# Substitutions in a nanobody designed against a Fido domain-containing protein

The target, a Fido domain-containing protein from candidate phyla bacteria: MQFITVDEVKRVAFVLAQKQLVGDEPIPSFESRYAGKLENCLAQSAVTYAKRSLYPTLIDKASIIFYLMIKNHPFLNGNKRIAVTSLMLLMYKNNHWLKVDPRNFYEFAVWIASSPAKLQKEVVEAIKSFIKIHLIKRT

The starting nanobody, 117 residues long: QVQLVESGGGLVQPGGSLRLSCAASRSIFYDSLVGWYRQAPGKERESVASHDSSGGANYADSVKGRFTISRDNAKNTVYLQMNSLKPEDTAVYYCTTFSLRSATLSWGQGTQVTVSS

The predicted pose of the binder on its target:
Amino acid sequence: MQFITVDEVKRVAFVLAQKQLVGDEPIPSFESRYAGKLENCLAQSAVTYAKRSLYPTLIDKASIIFYLMIKNHPFLNGNKRIAVTSLMLLMYKNNHWLKVDPRNFYEFAVWIASSPAKLQKEVVEAIKSFIKIHLIKRT
Amino acid sequence: QVQLVESGGGLVQPGGSLRLSCAASRSIFYDSLVGWYRQAPGKERESVASHDSSGGANYADSVKGRFTISRDNAKNTVYLQMNSLKPEDTAVYYCTTFSLRSATLSWGQGTQVTVSS
């Protein structure tokens, strides 16, 4: 299982999000982000309890990373777009892709962003369902 | 895919009440996350009230105690009872569903609520 790092987000996912035509507003530089927030989002996927991974599968890790990157706002702007490109990068590194209409994918991210924080468990389950349904092997 | 139609919006004075309805084209109370969202002019869309897949109700702090989400499973309809309305409740109100089984997100067209003194 390949993981995603802060440097990979910076070099690939963030650059792709800045260049995408889907978002309306420009994304400020990577260095303008809120210190430590991205690192914390990525670290949560490796959390253990009683020496067991809380997020054992690729889909589990991807789902919590995607949720946290949207909800915890590690960047000044473009958090939804960067979360989408980061999820695609994580799938790509693991020989997978998500086959989904980009507009539907972004609307899903908007729904997550506007969701109640109290429903984190339910929204993370929705993300797991979304990944499972749209996941394909990369050719 | 579920079609959603909202109704019951309108103009109301502060302190008044409205009941919004969201009629779904099929059952939305099994394996679906159902909610009401709103968007005021120049603001981002925000959650107002929602049911989880087991039927628990959740509310935004700004509406807690004033708004009630409910459902009629036989009619495939979810409701939002809005009491003690304030000018800051003025927005377009949207019904949404997310099906866990099909991973499909659906939105209604929205219904305008205007609270004006």

The site was largely helical. It included the target's Glu107, Phe108, Trp111 and Ser114, a loop bearing Pro116, Lys118 and Leu119, and a helical stretch from Glu122 to His134. The binder met it with all three complementarity-determining regions (CDRs) and several framework residues. Both chains are numbered sequentially, without an antibody numbering scheme. All structures and outcomes described here were computed, and none was checked by experiment.

## CDR2 and the surroundings of Glu122

The first mutant combined D52V in CDR2 with L105S in CDR3. The binder's Asp52 had lain near the target's similarly charged Glu122, while Leu105 had rested against Glu107 and Trp111. With these substitutions, the predicted association deteriorated greatly. Val52 packed against Leu119 and Glu122, but Ser105 only grazed its partners. The binder shifted, and its Tyr37 and Ser47 lost hydrogen bonds to the target's Trp111 and Ser114, respectively. Losing a nonpolar side chain beside Trp111 may have outweighed any relief of charge repulsion, although the substitutions were not separated.

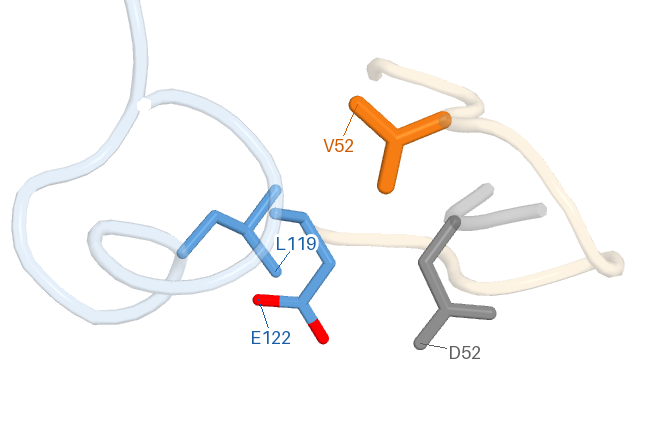
D52V beside the target's Leu119 and Glu122, with the old side chain in gray, the new one in orange and target residues in blue. Here and below, any dashes link polar atoms that lie close in one sampled model; the text counts only contacts that most of the models share.

Next came N58D, at a CDR2 asparagine that had only brushed the target's Lys118 and Leu119. It left predicted binding essentially unchanged, and the starting design remained the running best. Asp58 lay against Pro116 and Lys118, and the binder's Lys64 was no longer near the like charge of Lys118. These apparently favorable changes brought no clear benefit.

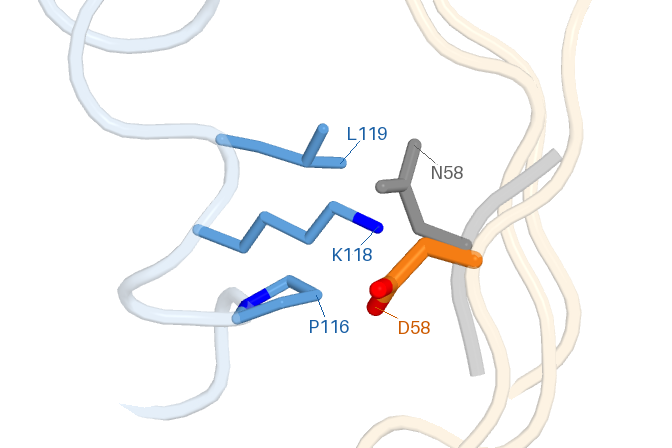
N58D with the target's Pro116, Lys118 and Leu119.

Another mutant paired L33K with D52W, replacing the CDR1 leucine that contacted the target's Trp111 and Glu122 and the aspartate near Glu122. This variant was predicted to bind far less well. It could not be placed reliably on the target, so its contacts were unknown. Lysine may have been costly to bury beside Trp111, or tryptophan too bulky at position 52.

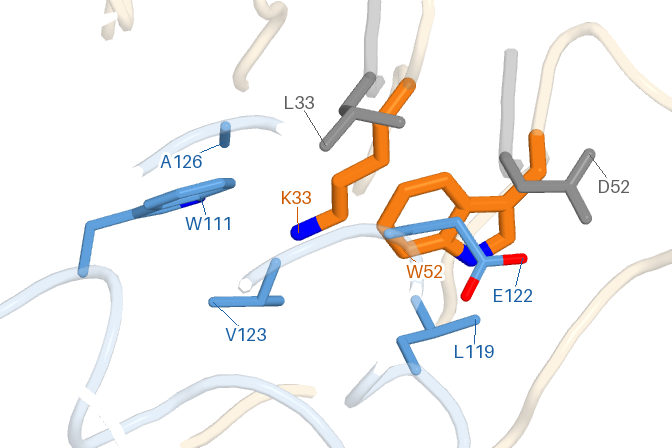
L33K and D52W laid onto the earlier design's pose, with the target's Trp111, Leu119, Glu122, Val123 and Ala126.

D52T and G56E were then introduced together, at the aspartate facing Glu122 and a CDR2 glycine with no persistent target contact. The pair probably improved binding, according to the prediction, and was carried forward as the running best. Thr52 packed against Glu122, whereas Glu56 found no stable partner. The binder's Asn58 settled against Lys118, while Leu33 left Glu122 and the hydrogen bonds from Tyr37 and Ser47 disappeared. Removing a negative charge beside Glu122 was a plausible explanation, but neither substitution was examined alone.

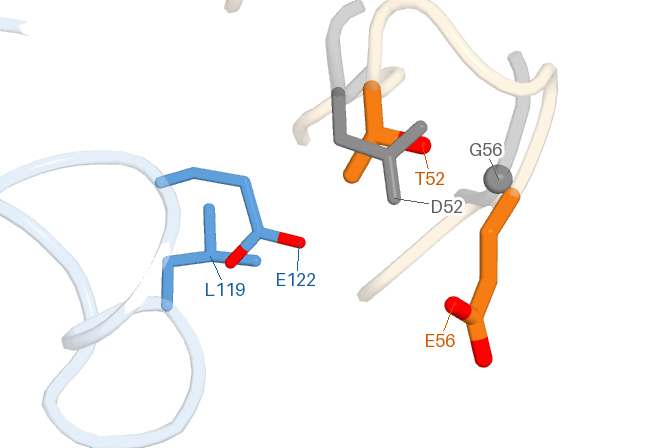
D52T and G56E, shown with the target's Leu119 and Glu122.

## CDR3 and the helical face

F98M replaced a CDR3 phenylalanine that sat against the target's Phe108, Trp111 and Ala126. In the calculations, it appeared to compromise binding severely. Met98 touched the same residues, and the binder's Tyr37 regained its hydrogen bond to Trp111, although Asn58 lost contact with Lys118. A flexible methionine presumably filled this aromatic site less well than a flat, rigid phenyl ring.

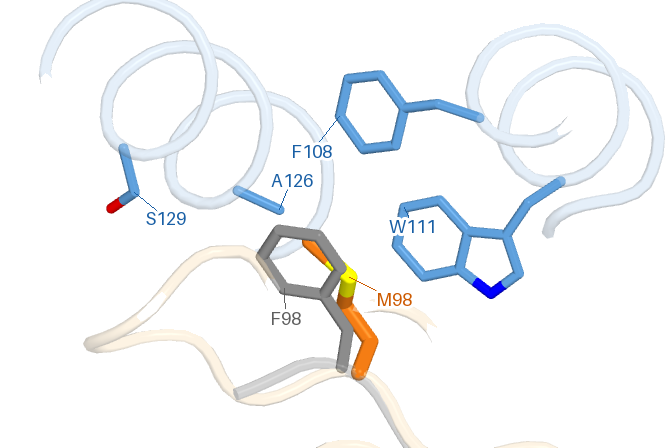
F98M among the target's Phe108, Trp111, Ala126 and Ser129.

L100V was combined with L105Y. The binder's Leu100 had packed against the target's Ala126 and hydrogen-bonded to Ser129 through the backbone, and Leu105 had leaned on Trp111. With both replaced, the modelled association seemed to weaken sharply. No dependable binding arrangement emerged. Valine may have been too short to reach the helix, and tyrosine may have crowded Trp111, but this mutant could not distinguish the two effects.

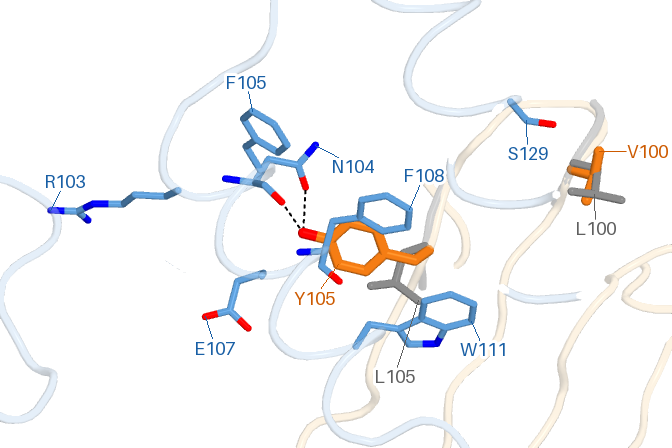
L100V and L105Y, with target residues including Glu107, Phe108, Trp111 and Ser129.

## CDR2 beside Glu122 and Lys118

T52N exchanged the threonine packed against the target's Glu122 for another neutral, polar residue. It was predicted to harm binding considerably. Asn52 nevertheless kept that contact and added a hydrogen bond to Glu122. The binder's Leu33 also returned to Glu122, and Tyr37 again hydrogen-bonded to Trp111. The contacts did not explain the loss, which suggested that removing the charge at position 52 was not sufficient and that shape also mattered.

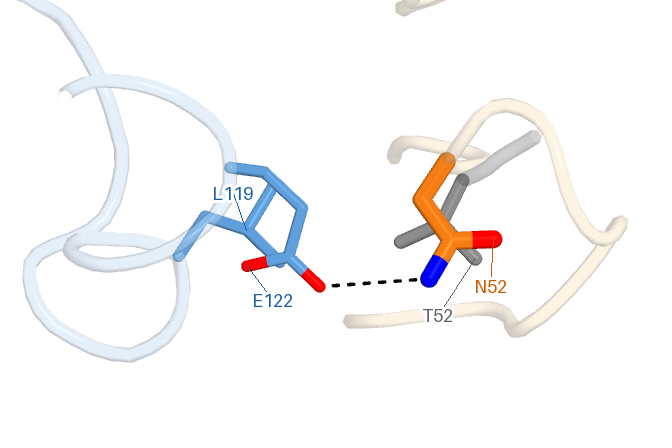
T52N next to the target's Leu119 and Glu122.

N58D was revisited in the running best, where Asn58 now rested on the target's Lys118. This variant was expected to bind about as well as its parent and was not retained. Asp58 contacted both Lys118 and Leu119. As before, an acid near the lysine offered no evident advantage, perhaps because water weakens such attraction at the edge of an interface.

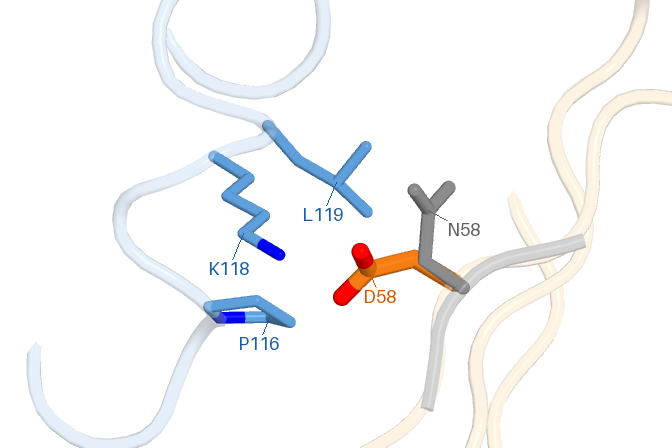
N58D alongside the target's Pro116, Lys118 and Leu119.

## CDR3 and CDR1 around Trp111 and Ala126

L100Y and L105R replaced the leucine at the target's Ala126 and Ser129 and the leucine on Trp111. Together they probably impaired binding greatly, judging by the prediction. The position of the binder became uncertain. Arginine would have brought a charge to a nonpolar contact, and tyrosine a hydroxyl needing a partner, but neither could be singled out.

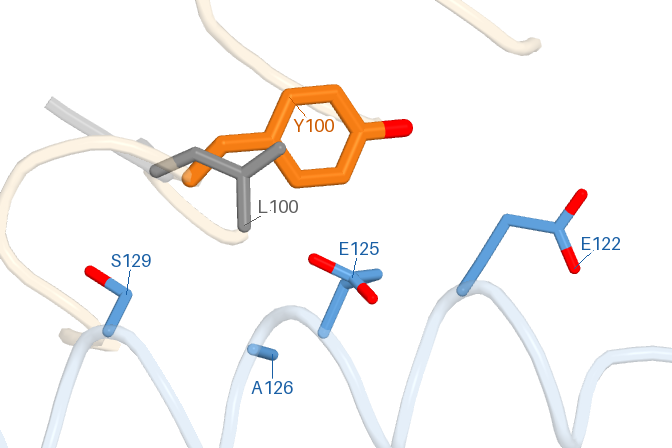
L100Y laid onto the earlier design's pose, with the target's Glu122, Glu125, Ala126 and Ser129.

A103T was paired with L105F. The binder's Ala103 had nestled against the target's Phe130 and Ile133, and Leu105 against Trp111. In the calculations, the pair appeared to be highly detrimental to binding. The modelled complex was too uncertain for contacts to be assigned. Both substitutions added bulk, so either might have kept CDR3 from seating against the helices.

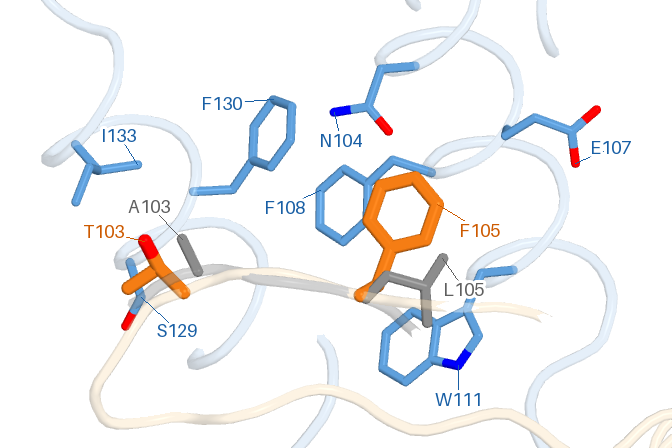
A103T and L105F, with target residues including Phe108, Trp111, Phe130 and Ile133.

L33I substituted an isomer for the CDR1 leucine, which in the running best contacted the target's Trp111. With isoleucine, the predicted association deteriorated, though less than in the other unfavorable mutants. Ile33 touched both Trp111 and Glu122. The binder's Arg45 also gained a backbone hydrogen bond to Ser114, and Asn58 reached Leu119. These gains did not account for the result; branching closer to the backbone may have fitted less comfortably.

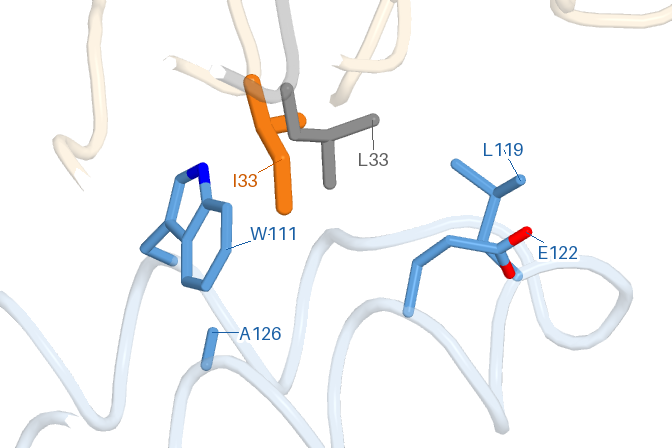
L33I with the target's Trp111, Leu119, Glu122 and Ala126.

A103L enlarged the alanine facing the target's Phe130 and Ile133, this time as a single substitution. It was predicted to hurt binding badly. No well-defined complex was obtained. Since leucine is also nonpolar, size was the likely problem, consistent with the earlier mutant carrying threonine here.

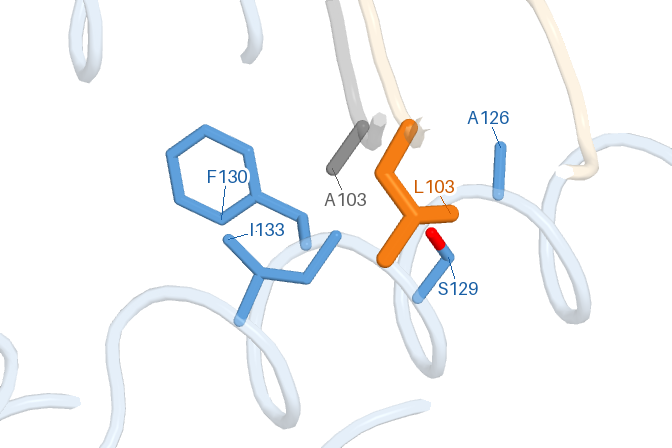
A103L laid onto the earlier design's pose, with the target's Ala126, Ser129, Phe130 and Ile133.

F98H put an imidazole in place of the phenyl ring that contacted the target's Phe108, Trp111 and Ala126. This variant was expected to bind far more weakly, and its placement on the target was unreliable. Histidine is aromatic but smaller and more polar than phenylalanine. Taken with F98M, the result suggested that the site needed both a ring and a nonpolar surface.

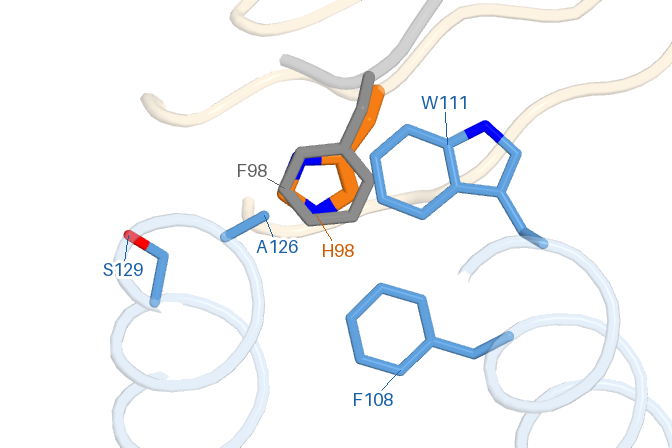
F98H among the target's Phe108, Trp111, Ala126 and Ser129.

L100V was then made alone, shortening the leucine that lay on the target's Ala126 and shared a backbone hydrogen bond with Ser129. The prediction was that it probably impaired binding by a wide margin. Val100 kept the hydrogen bond but lost the packing against Ala126, and the return of the bond between the binder's Tyr37 and Trp111 did not compensate. Side-chain reach therefore seemed important, and this substitution could have sufficed to explain the result with L100V and L105Y.

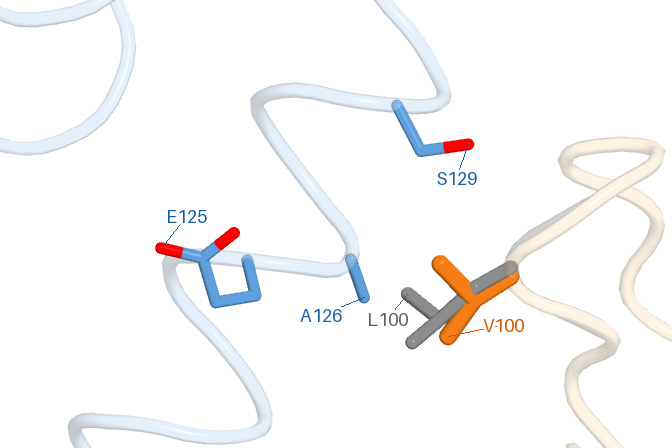
L100V beside the target's Glu125, Ala126 and Ser129.

L100F placed a phenyl ring at the same leucine position, facing Ala126 and Ser129. In the calculations, it appeared to strengthen binding, and it became the running best. Phe100 preserved both contacts and extended onto the target's Glu125, although the binder's Asn58 lost touch with Lys118. The broader side chain presumably covered more of the helix. The earlier mutant with the similar tyrosine had also carried L105R, which may have accounted for its different outcome.

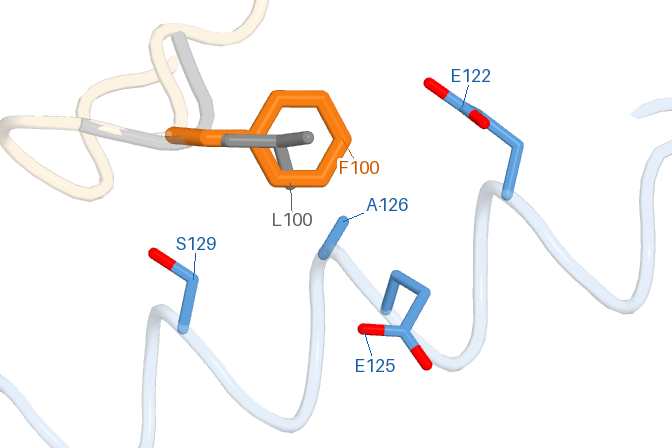
L100F with the target's Glu122, Glu125, Ala126 and Ser129.

## The assembled interface

The best design overall carried D52T, G56E and L100F: QVQLVESGGGLVQPGGSLRLSCAASRSIFYDSLVGWYRQAPGKERESVASHTSSGEANYADSVKGRFTISRDNAKNTVYLQMNSLKPEDTAVYYCTTFSFRSATLSWGQGTQVTVSS

It was predicted to bind far better than the starting nanobody, and its interface was modelled with confidence. Beyond the CDR contacts described above, the binder's Tyr59 formed a backbone hydrogen bond with the target's Lys118. In the framework, Tyr37, Ser47 and Trp107 packed against the target's Ser114, Pro116 and Trp111, respectively.

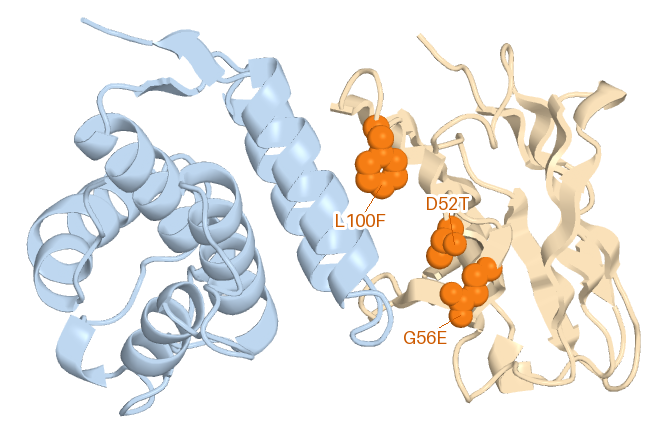
The final complex, with the target in pale blue, the binder in pale orange and side chains that differ from the start as orange spheres.

## What the site favored

The predictions favored close nonpolar packing around the target's Trp111 and Ala126. Phenylalanine was preferred at binder position 98, where methionine and histidine fared poorly, and leucine was preferred to isoleucine at 33. Leucine also appeared the safest choice at 105, although every replacement there came with another substitution. Position 100 favored a large nonpolar side chain reaching Glu125 and Ala126, with the backbone hydrogen bond to Ser129 intact. Position 103, against Phe130 and Ile133, favored the small alanine.

Beside the target's Glu122, the predictions favored threonine at binder position 52, in a design that also carried Glu56, while aspartate at 58 made little difference. They argued against shortening residue 100, enlarging residue 103 and placing polar groups in the aromatic site. They also cautioned against choosing substitutions for extra hydrogen bonds alone, since several mutants gained one and were still predicted to bind less well.